User: Which surface of this Telluria group glutathione peroxidase does the 73-residue minibinder cover?

Target: MNATTTPPPLPDRLSVDPKSPHHHLPVLQHDIGIKFNDKERLDVEEYCISEGWIKVAAGKSLDRKGRPMLIKLSGKVEAYYK

Starting binder: SKLHLSKIDLDMIANIVQVTLEAGSVGPPKDIRLNIYDILPDISDRIVNDIVRWVEQGYSAKDVRRKLERKYG

Predicted starting complex, target first:
């Protein structure tokens, strides 16, 4: 009955890439905030809390396949629903 | 393996260094090394070792790019 009023628990790992096994539409329907080393970031493509990293696009750079160049950054990750 | 870096390679490396340093990543030299190998898998170890050393010495991404261009460009 009330499942639609509360979002599911945030997973340990989440990706915005629909081809990723860590893509979870029921979670991604909500506005999600990410803090990396206690600072909010708006550019996060994927996170993993237990392993302590995020992936972000490196500006406008693309590889030869036309995909954004993703950079993995190690640190403290916090995820929350806004 | 070749010790030549194209303009595109130099820009990609500078972006990796800049993004990592700006983020306040834990262990920036390690993150930079791993990301460079992931994004530029054919890069020589000598070049990667220079990049990591210069980052450890406190050089900026712009300085690292300039040093790479002089040595390998």
């Amino acid at each position: 009955m009330n499942a639609t009023t509360t979002p599911p628990p945030l997973p340990d790992r989440l990706s915005v890439d629909p081809k990723s096994p860590h893509h979870h539409l029921p979670v991604l329907q909500h506005d999600i905030g990410i803090k990396f080393n206690d600072k909010e970031r708006l550019d996060v493509e994927e996170y993993c809390i237990s392993e302590g990293w995020i992936k972000v696009a490196a500006g406008k750079s693309l590889d030869r396949k036309g995909r954004p160049m993703l950079i993995k950054l190690s640190g403290k990750v916090e995820a929350y629903y806004k | 393996s070749k010790l030549h870096l194209s303009k595109i390679d130099l820009d990609m490396i500078a972006n990796i260094v800049q993004v990592t340093l700006e983020a306040g990543s834990v262990g920036p030299p390690k993150d930079i090394r791993l990301n460079i190998y992931d994004i530029l898998p054919d890069i020589s170890d000598r070049i990667v070792n220079d990049i990591v050393r210069w980052v450890e010495q406190g050089y900026s991404a712009k300085d690292v790019r300039r040093k790479l261009e002089r040595k390998y460009g």

Advisor: Two helices and a loop cover the target strand from L70 to S74, plus target N37, S61 and M69 in nearby loops. All structures and outcomes here are computed, not measured. Each candidate is compared with the parent, the best design so far, and residues are the binder's unless marked as target.

User: Does I16Y with S25I damage the interface?

Advisor: Yes, binding likely suffers badly. Y16 adds target M69 to its contact with target I71. I25 trades serine's hydrogen bond to the target S74 backbone for packing against target A58 and I71. The binder shifts, and N15 loses its bond to target S61.

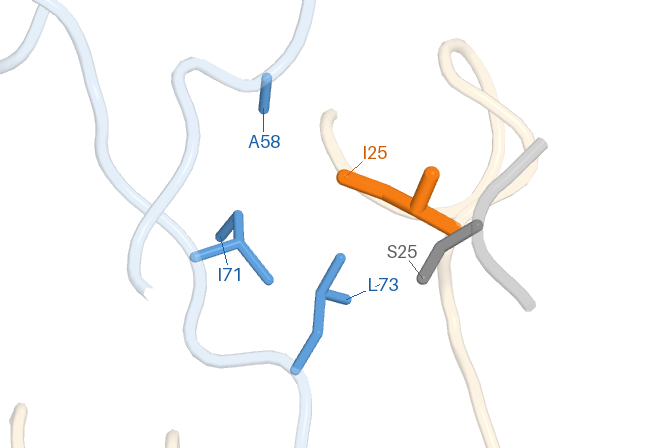
S25I near target A58, I71 and L73, with the old binder overlaid on the new pose, the old side chain gray, the new orange and target residues blue. In every panel, a dashed line is a polar contact in that particular model; the text counts only contacts that most of the models share.

User: Sort V26E with I39A: stronger binder, weaker binder, or no change?

Advisor: Stronger, as predicted, so this becomes the parent. In the loop, E26 keeps the backbone hydrogen bond with target S74 and adds packing against target S74 and G75. In helix 2, A39 largely gives up target M69. Neither mutation can be credited alone.

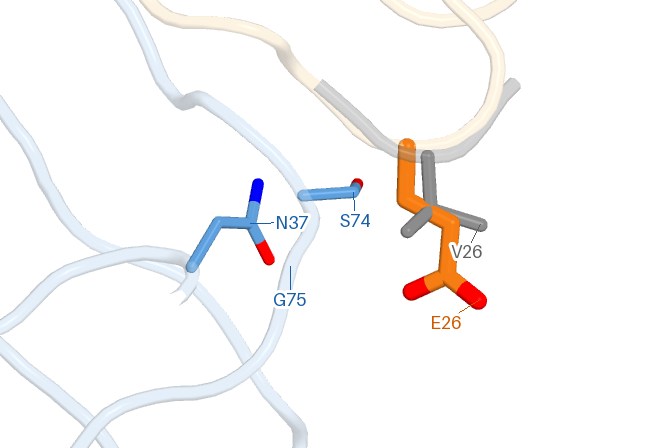
V26E beside target N37, S74 and G75.

User: Up, down, or flat: how do I16V, D31S and N35K affect binding?

Advisor: Sharply down in the prediction, with no reliable pose. In the parent, I16 touches target M69, while D31 and N35 hydrogen-bond to the target backbone at S74 and K72. Disturbing those bonds may unseat helix 2.

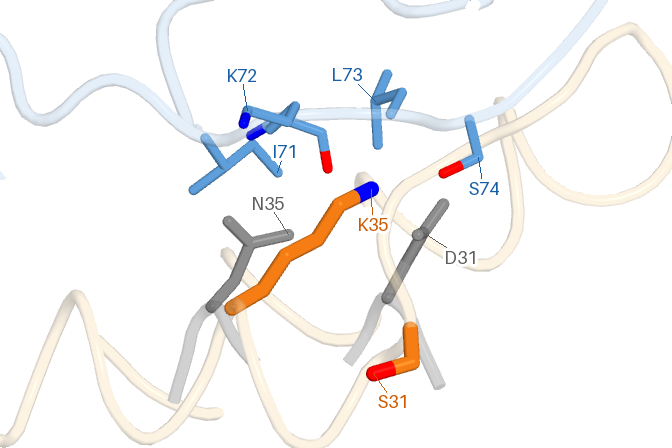
D31S and N35K overlaid on the parent's pose, by target I71, K72, L73 and S74.

User: True or false: V19Y, A23V and N35Y together outperform the parent.

Advisor: False, they are predicted to do far worse, and the binder's placement is uncertain. The parent's V19 rests on target A58 and I71, A23 on target F36, and N35 on target I71. Larger side chains may not fit.

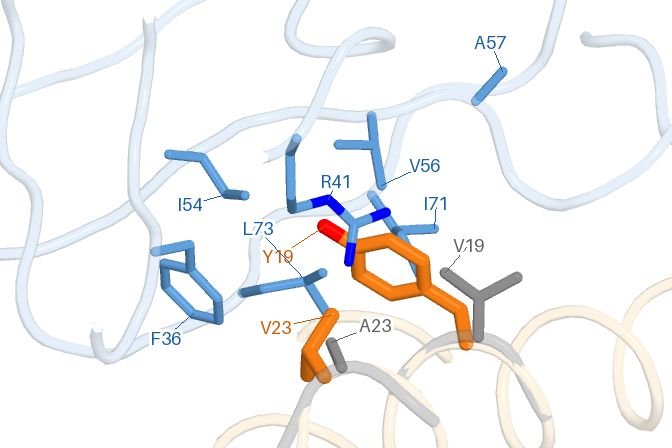
V19Y and A23V overlaid on the parent's pose, near target F36, V56, I71 and L73.

User: Would a candidate with S25N, D31R and N35S lose grip?

Advisor: Yes, its modelled grip loosens greatly, and no dependable pose emerges. All three original residues hydrogen-bond to the target strand's backbone, which probably demands a particular reach and geometry.

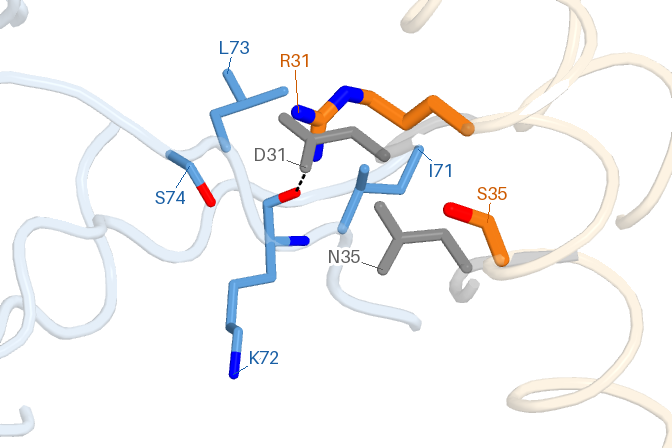
D31R and N35S near target I71, K72, L73 and S74.

User: Does V19N with D31V harm the interface?

Advisor: Yes, predicted binding suffers greatly. Polar N19 keeps target I71 but loses target A58. Valine's side chain cannot hydrogen-bond, so both of D31's bonds to target S74 disappear.

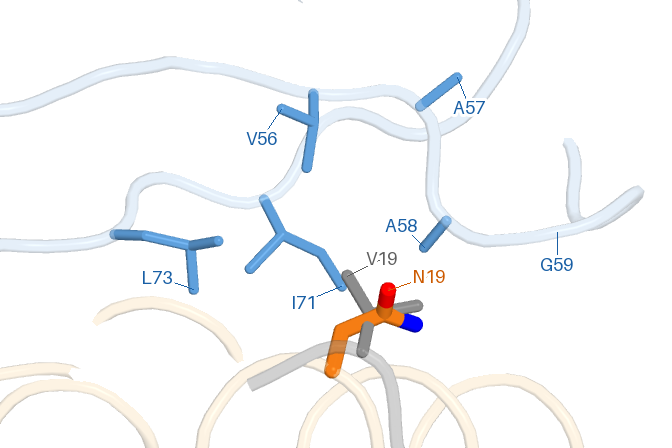
V19N among target V56, A58, I71 and L73.

User: Is N15Q with I16F stronger, weaker, or unchanged?

Advisor: Much weaker, by prediction. The longer Q15 still meets target A58 but drops the bond to target S61. F16 reaches target I71 as well as target M69, yet the added packing apparently cannot compensate.

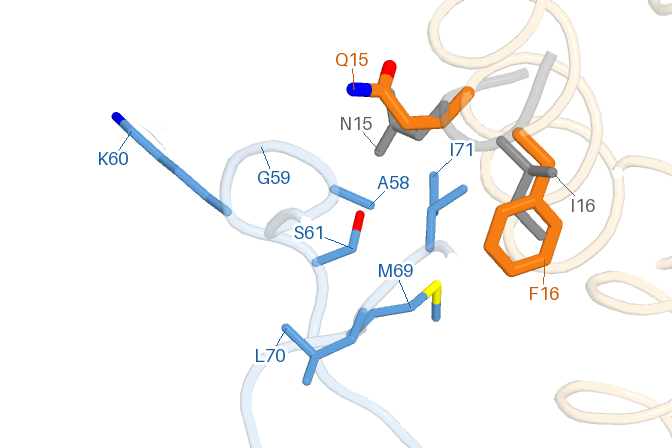
N15Q and I16F near target A58, S61, M69 and I71.

User: Up, down, or flat for D11S, A23S and D31E?

Advisor: Computed binding goes far down. Position 11 still only grazes target S61, S23 moves from target F36 to target L73, and E31 retains aspartate's bonds. E26 loses its packing on target S74, but these small changes hardly explain the drop.

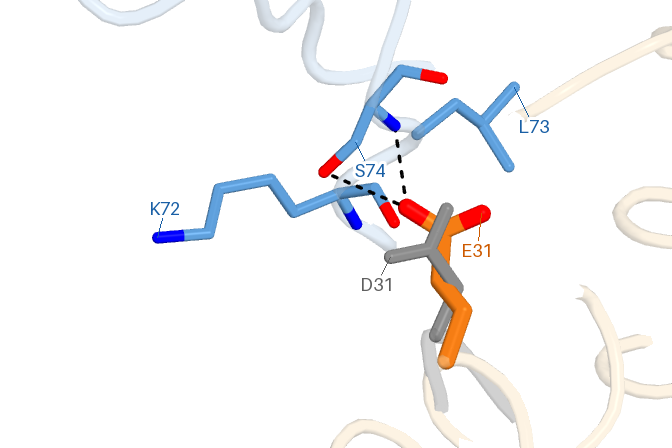
D31E beside target K72, L73 and S74.

User: True or false: V19I with A23L beats the parent.

Advisor: False, it is expected to fall far short. I19 keeps valine's partners, while L23 leaves target F36 for target R41, V56 and L73. S25 loses its bond to the target S74 backbone, suggesting that extra bulk disturbs the loop.

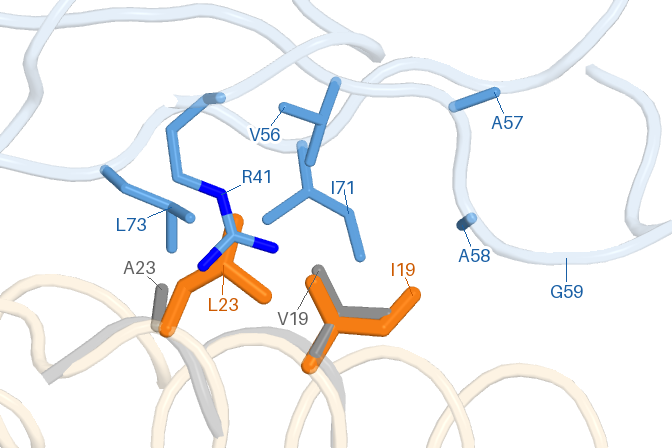
V19I and A23L near target R41, V56, A58, I71 and L73.

User: Would N15D, G27H and A39N loosen the grip?

Advisor: No, the predicted grip tightens, making this the parent. D15 keeps asparagine's contacts, adds packing on target G59 and S61, and gains a bond to the target S61 backbone. A carboxylate suits a loop offering both hydroxyl and backbone NH donors. N39 restores contact with target M69, H27 only brushes target S74, and S25 loses its bond to that residue's backbone. D15 plausibly drives the gain, though no candidate isolates it.

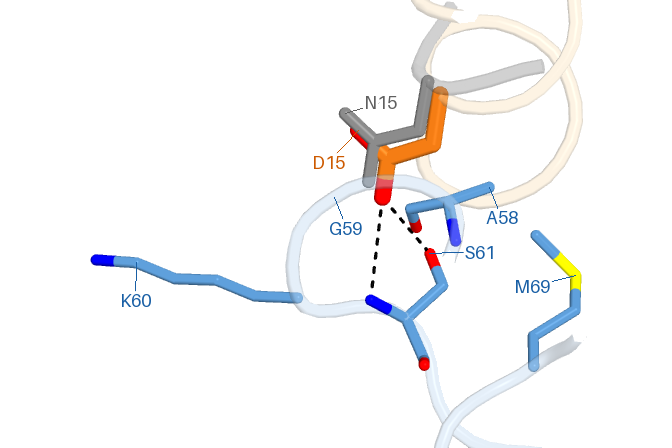
N15D beside target A58, G59, K60 and S61.

User: Do D11E, A23Q and G24S damage the interface?

Advisor: Yes, binding likely suffers heavily. E11 stays peripheral and Q23 keeps target F36, but S24 swaps glycine's backbone bond to target N37 for a bond to target K39. The binder moves, costing D15 its bond to the target S61 backbone. The loop may need glycine's flexibility.

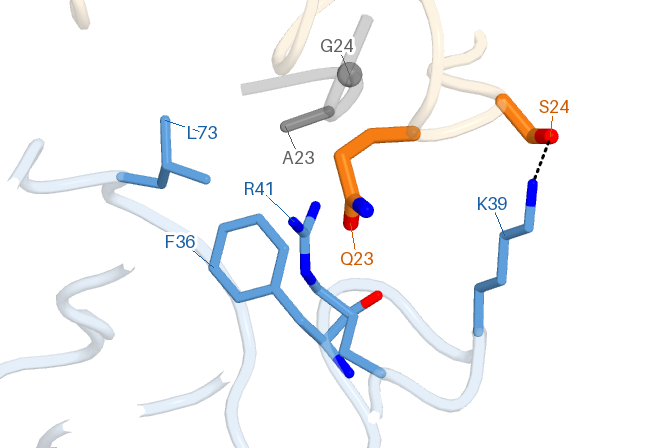
A23Q and G24S near target F36, K39, R41 and L73.

User: Which bin fits M12H, I16R and N39Y: stronger, weaker, or no change?

Advisor: Far weaker in the prediction, without a trustworthy pose. All three parent residues lie against target M69, whose nonpolar side chain may tolerate added charge and bulk poorly.

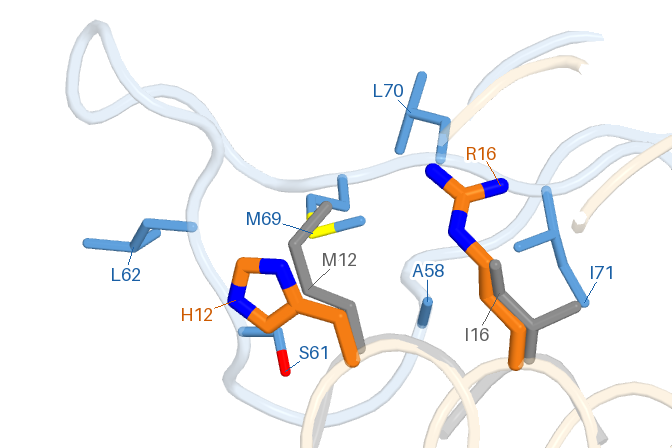
I16R and M12H near target S61, L62, M69 and I71.

User: Does binding go up, down, or stay flat with N35D and P41Y?

Advisor: Steeply down, as modelled, and the pose changes. D35 loses target I71 and the bond to the target K72 backbone, perhaps because aspartate lacks asparagine's hydrogen-bond donor. Y41 loses proline's faint touch on target R64.

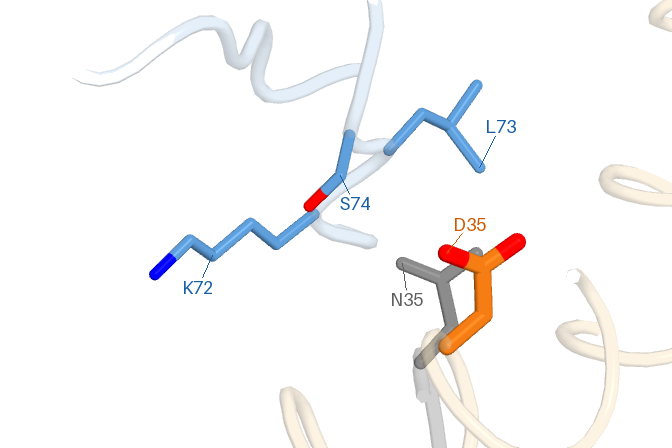
N35D by target K72, L73 and S74, with the old binder overlaid on the new pose.

User: True or false: I16V, T20V and E26M improve on the parent.

Advisor: False, predicted binding is much worse. V16 moves from target M69 to target I71, and D15 loses target G59. V20 keeps target L73, and M26 keeps the backbone bond while adding target G75. The contacts leave the size of this loss unexplained.

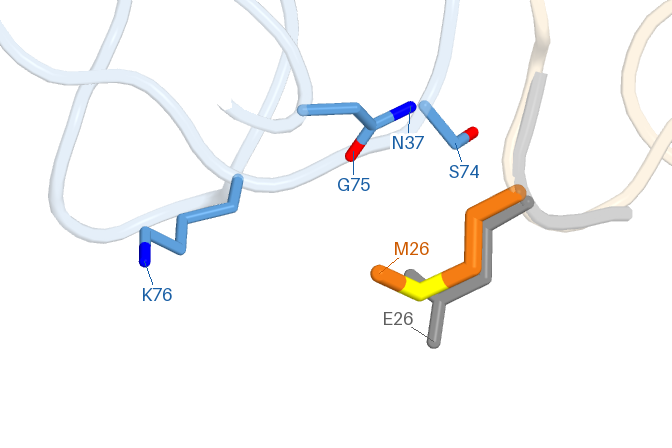
E26M near target N37, S74, G75 and K76.

User: Would G24Q, E26L and P41Y cost the binder its grip?

Advisor: Yes, its expected grip is far looser, with no convincing placement. The parent's G24 and E26 bond through their backbones to target N37 and S74, while P41 is marginal. An altered loop shape may be responsible.

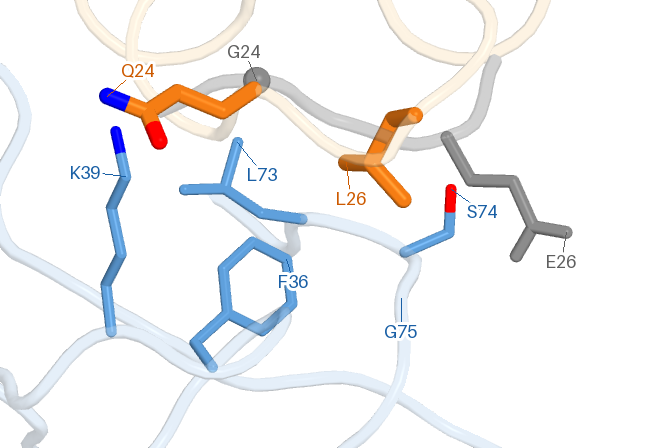
E26L and G24Q overlaid on the parent's pose, near target F36, K39, S74 and G75.

User: Do D11T, H27R and D31N hurt the interface?

Advisor: Yes, binding likely suffers severely. Positions 11 and 27 make little contact before or after. N31 keeps the bond to the target S74 backbone but loses the second bond and its packing, and the binder shifts. Even a similar shape seems a poor substitute for aspartate.

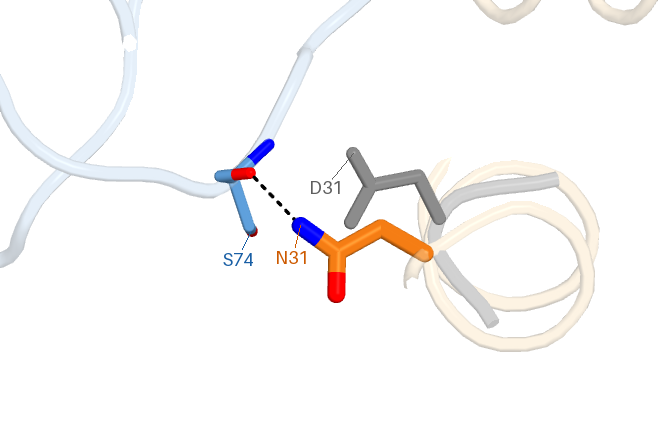
D31N beside target S74, with the old binder overlaid on the new pose.

User: Sort E26V, H27G and W54Y: stronger, weaker, or no change?

Advisor: Essentially no predicted change, so the parent stays. V26 preserves the backbone bond with target S74, G27 loses only a glancing touch, and position 54 in helix 3 makes no lasting contact either way. This suggests that the E26 and H27 side chains contribute little.

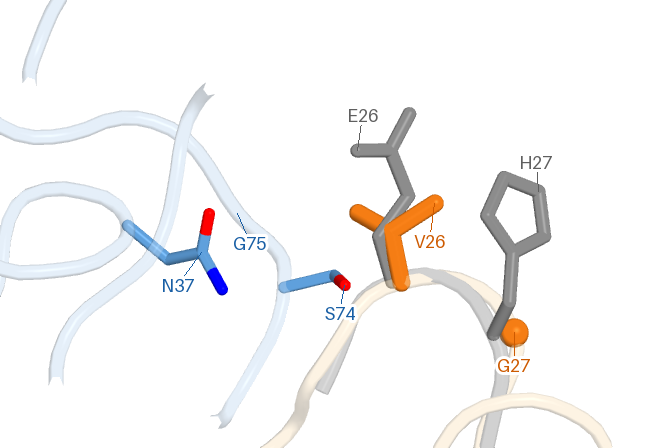
E26V and H27G near target N37, S74 and G75.

User: Which design is best overall, and what does this target want?

Advisor: The best carries N15D, V26E, G27H and I39N, and is predicted to bind far better than the start, in a confident pose.

Final binder: SKLHLSKIDLDMIADIVQVTLEAGSEHPPKDIRLNIYDNLPDISDRIVNDIVRWVEQGYSAKDVRRKLERKYG

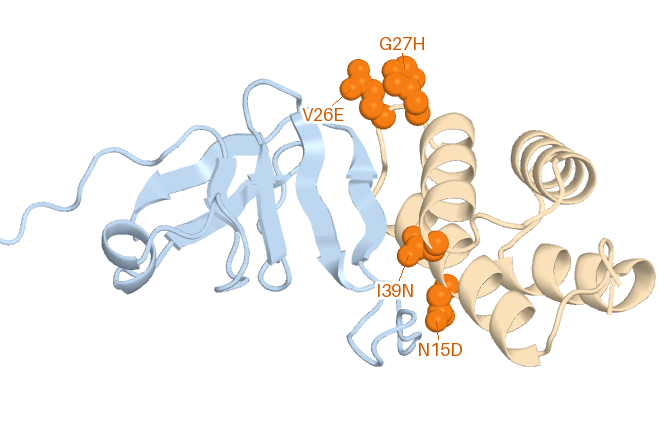
The final complex, with the target pale blue, the binder pale orange and side chains that differ from the start as orange spheres.

The predictions favor short polar side chains that hydrogen-bond to the target's backbone: D15 at target S61, D31 at target S74 and N35 at target K72. In the loop, they favor G24's backbone bond to target N37 and position 26's to target S74, which either glutamate or valine can supply.

Between these anchors, they favor modestly sized packing residues: M12, I16 and N39 around target M69, V19 on target A58 and I71, T20 on target L73, and A23 on target F36. They argue against added bulk at 16, 19 and 23, and against replacing G24, D31 or N35, even conservatively. Since every candidate combines mutations, these preferences remain inferences.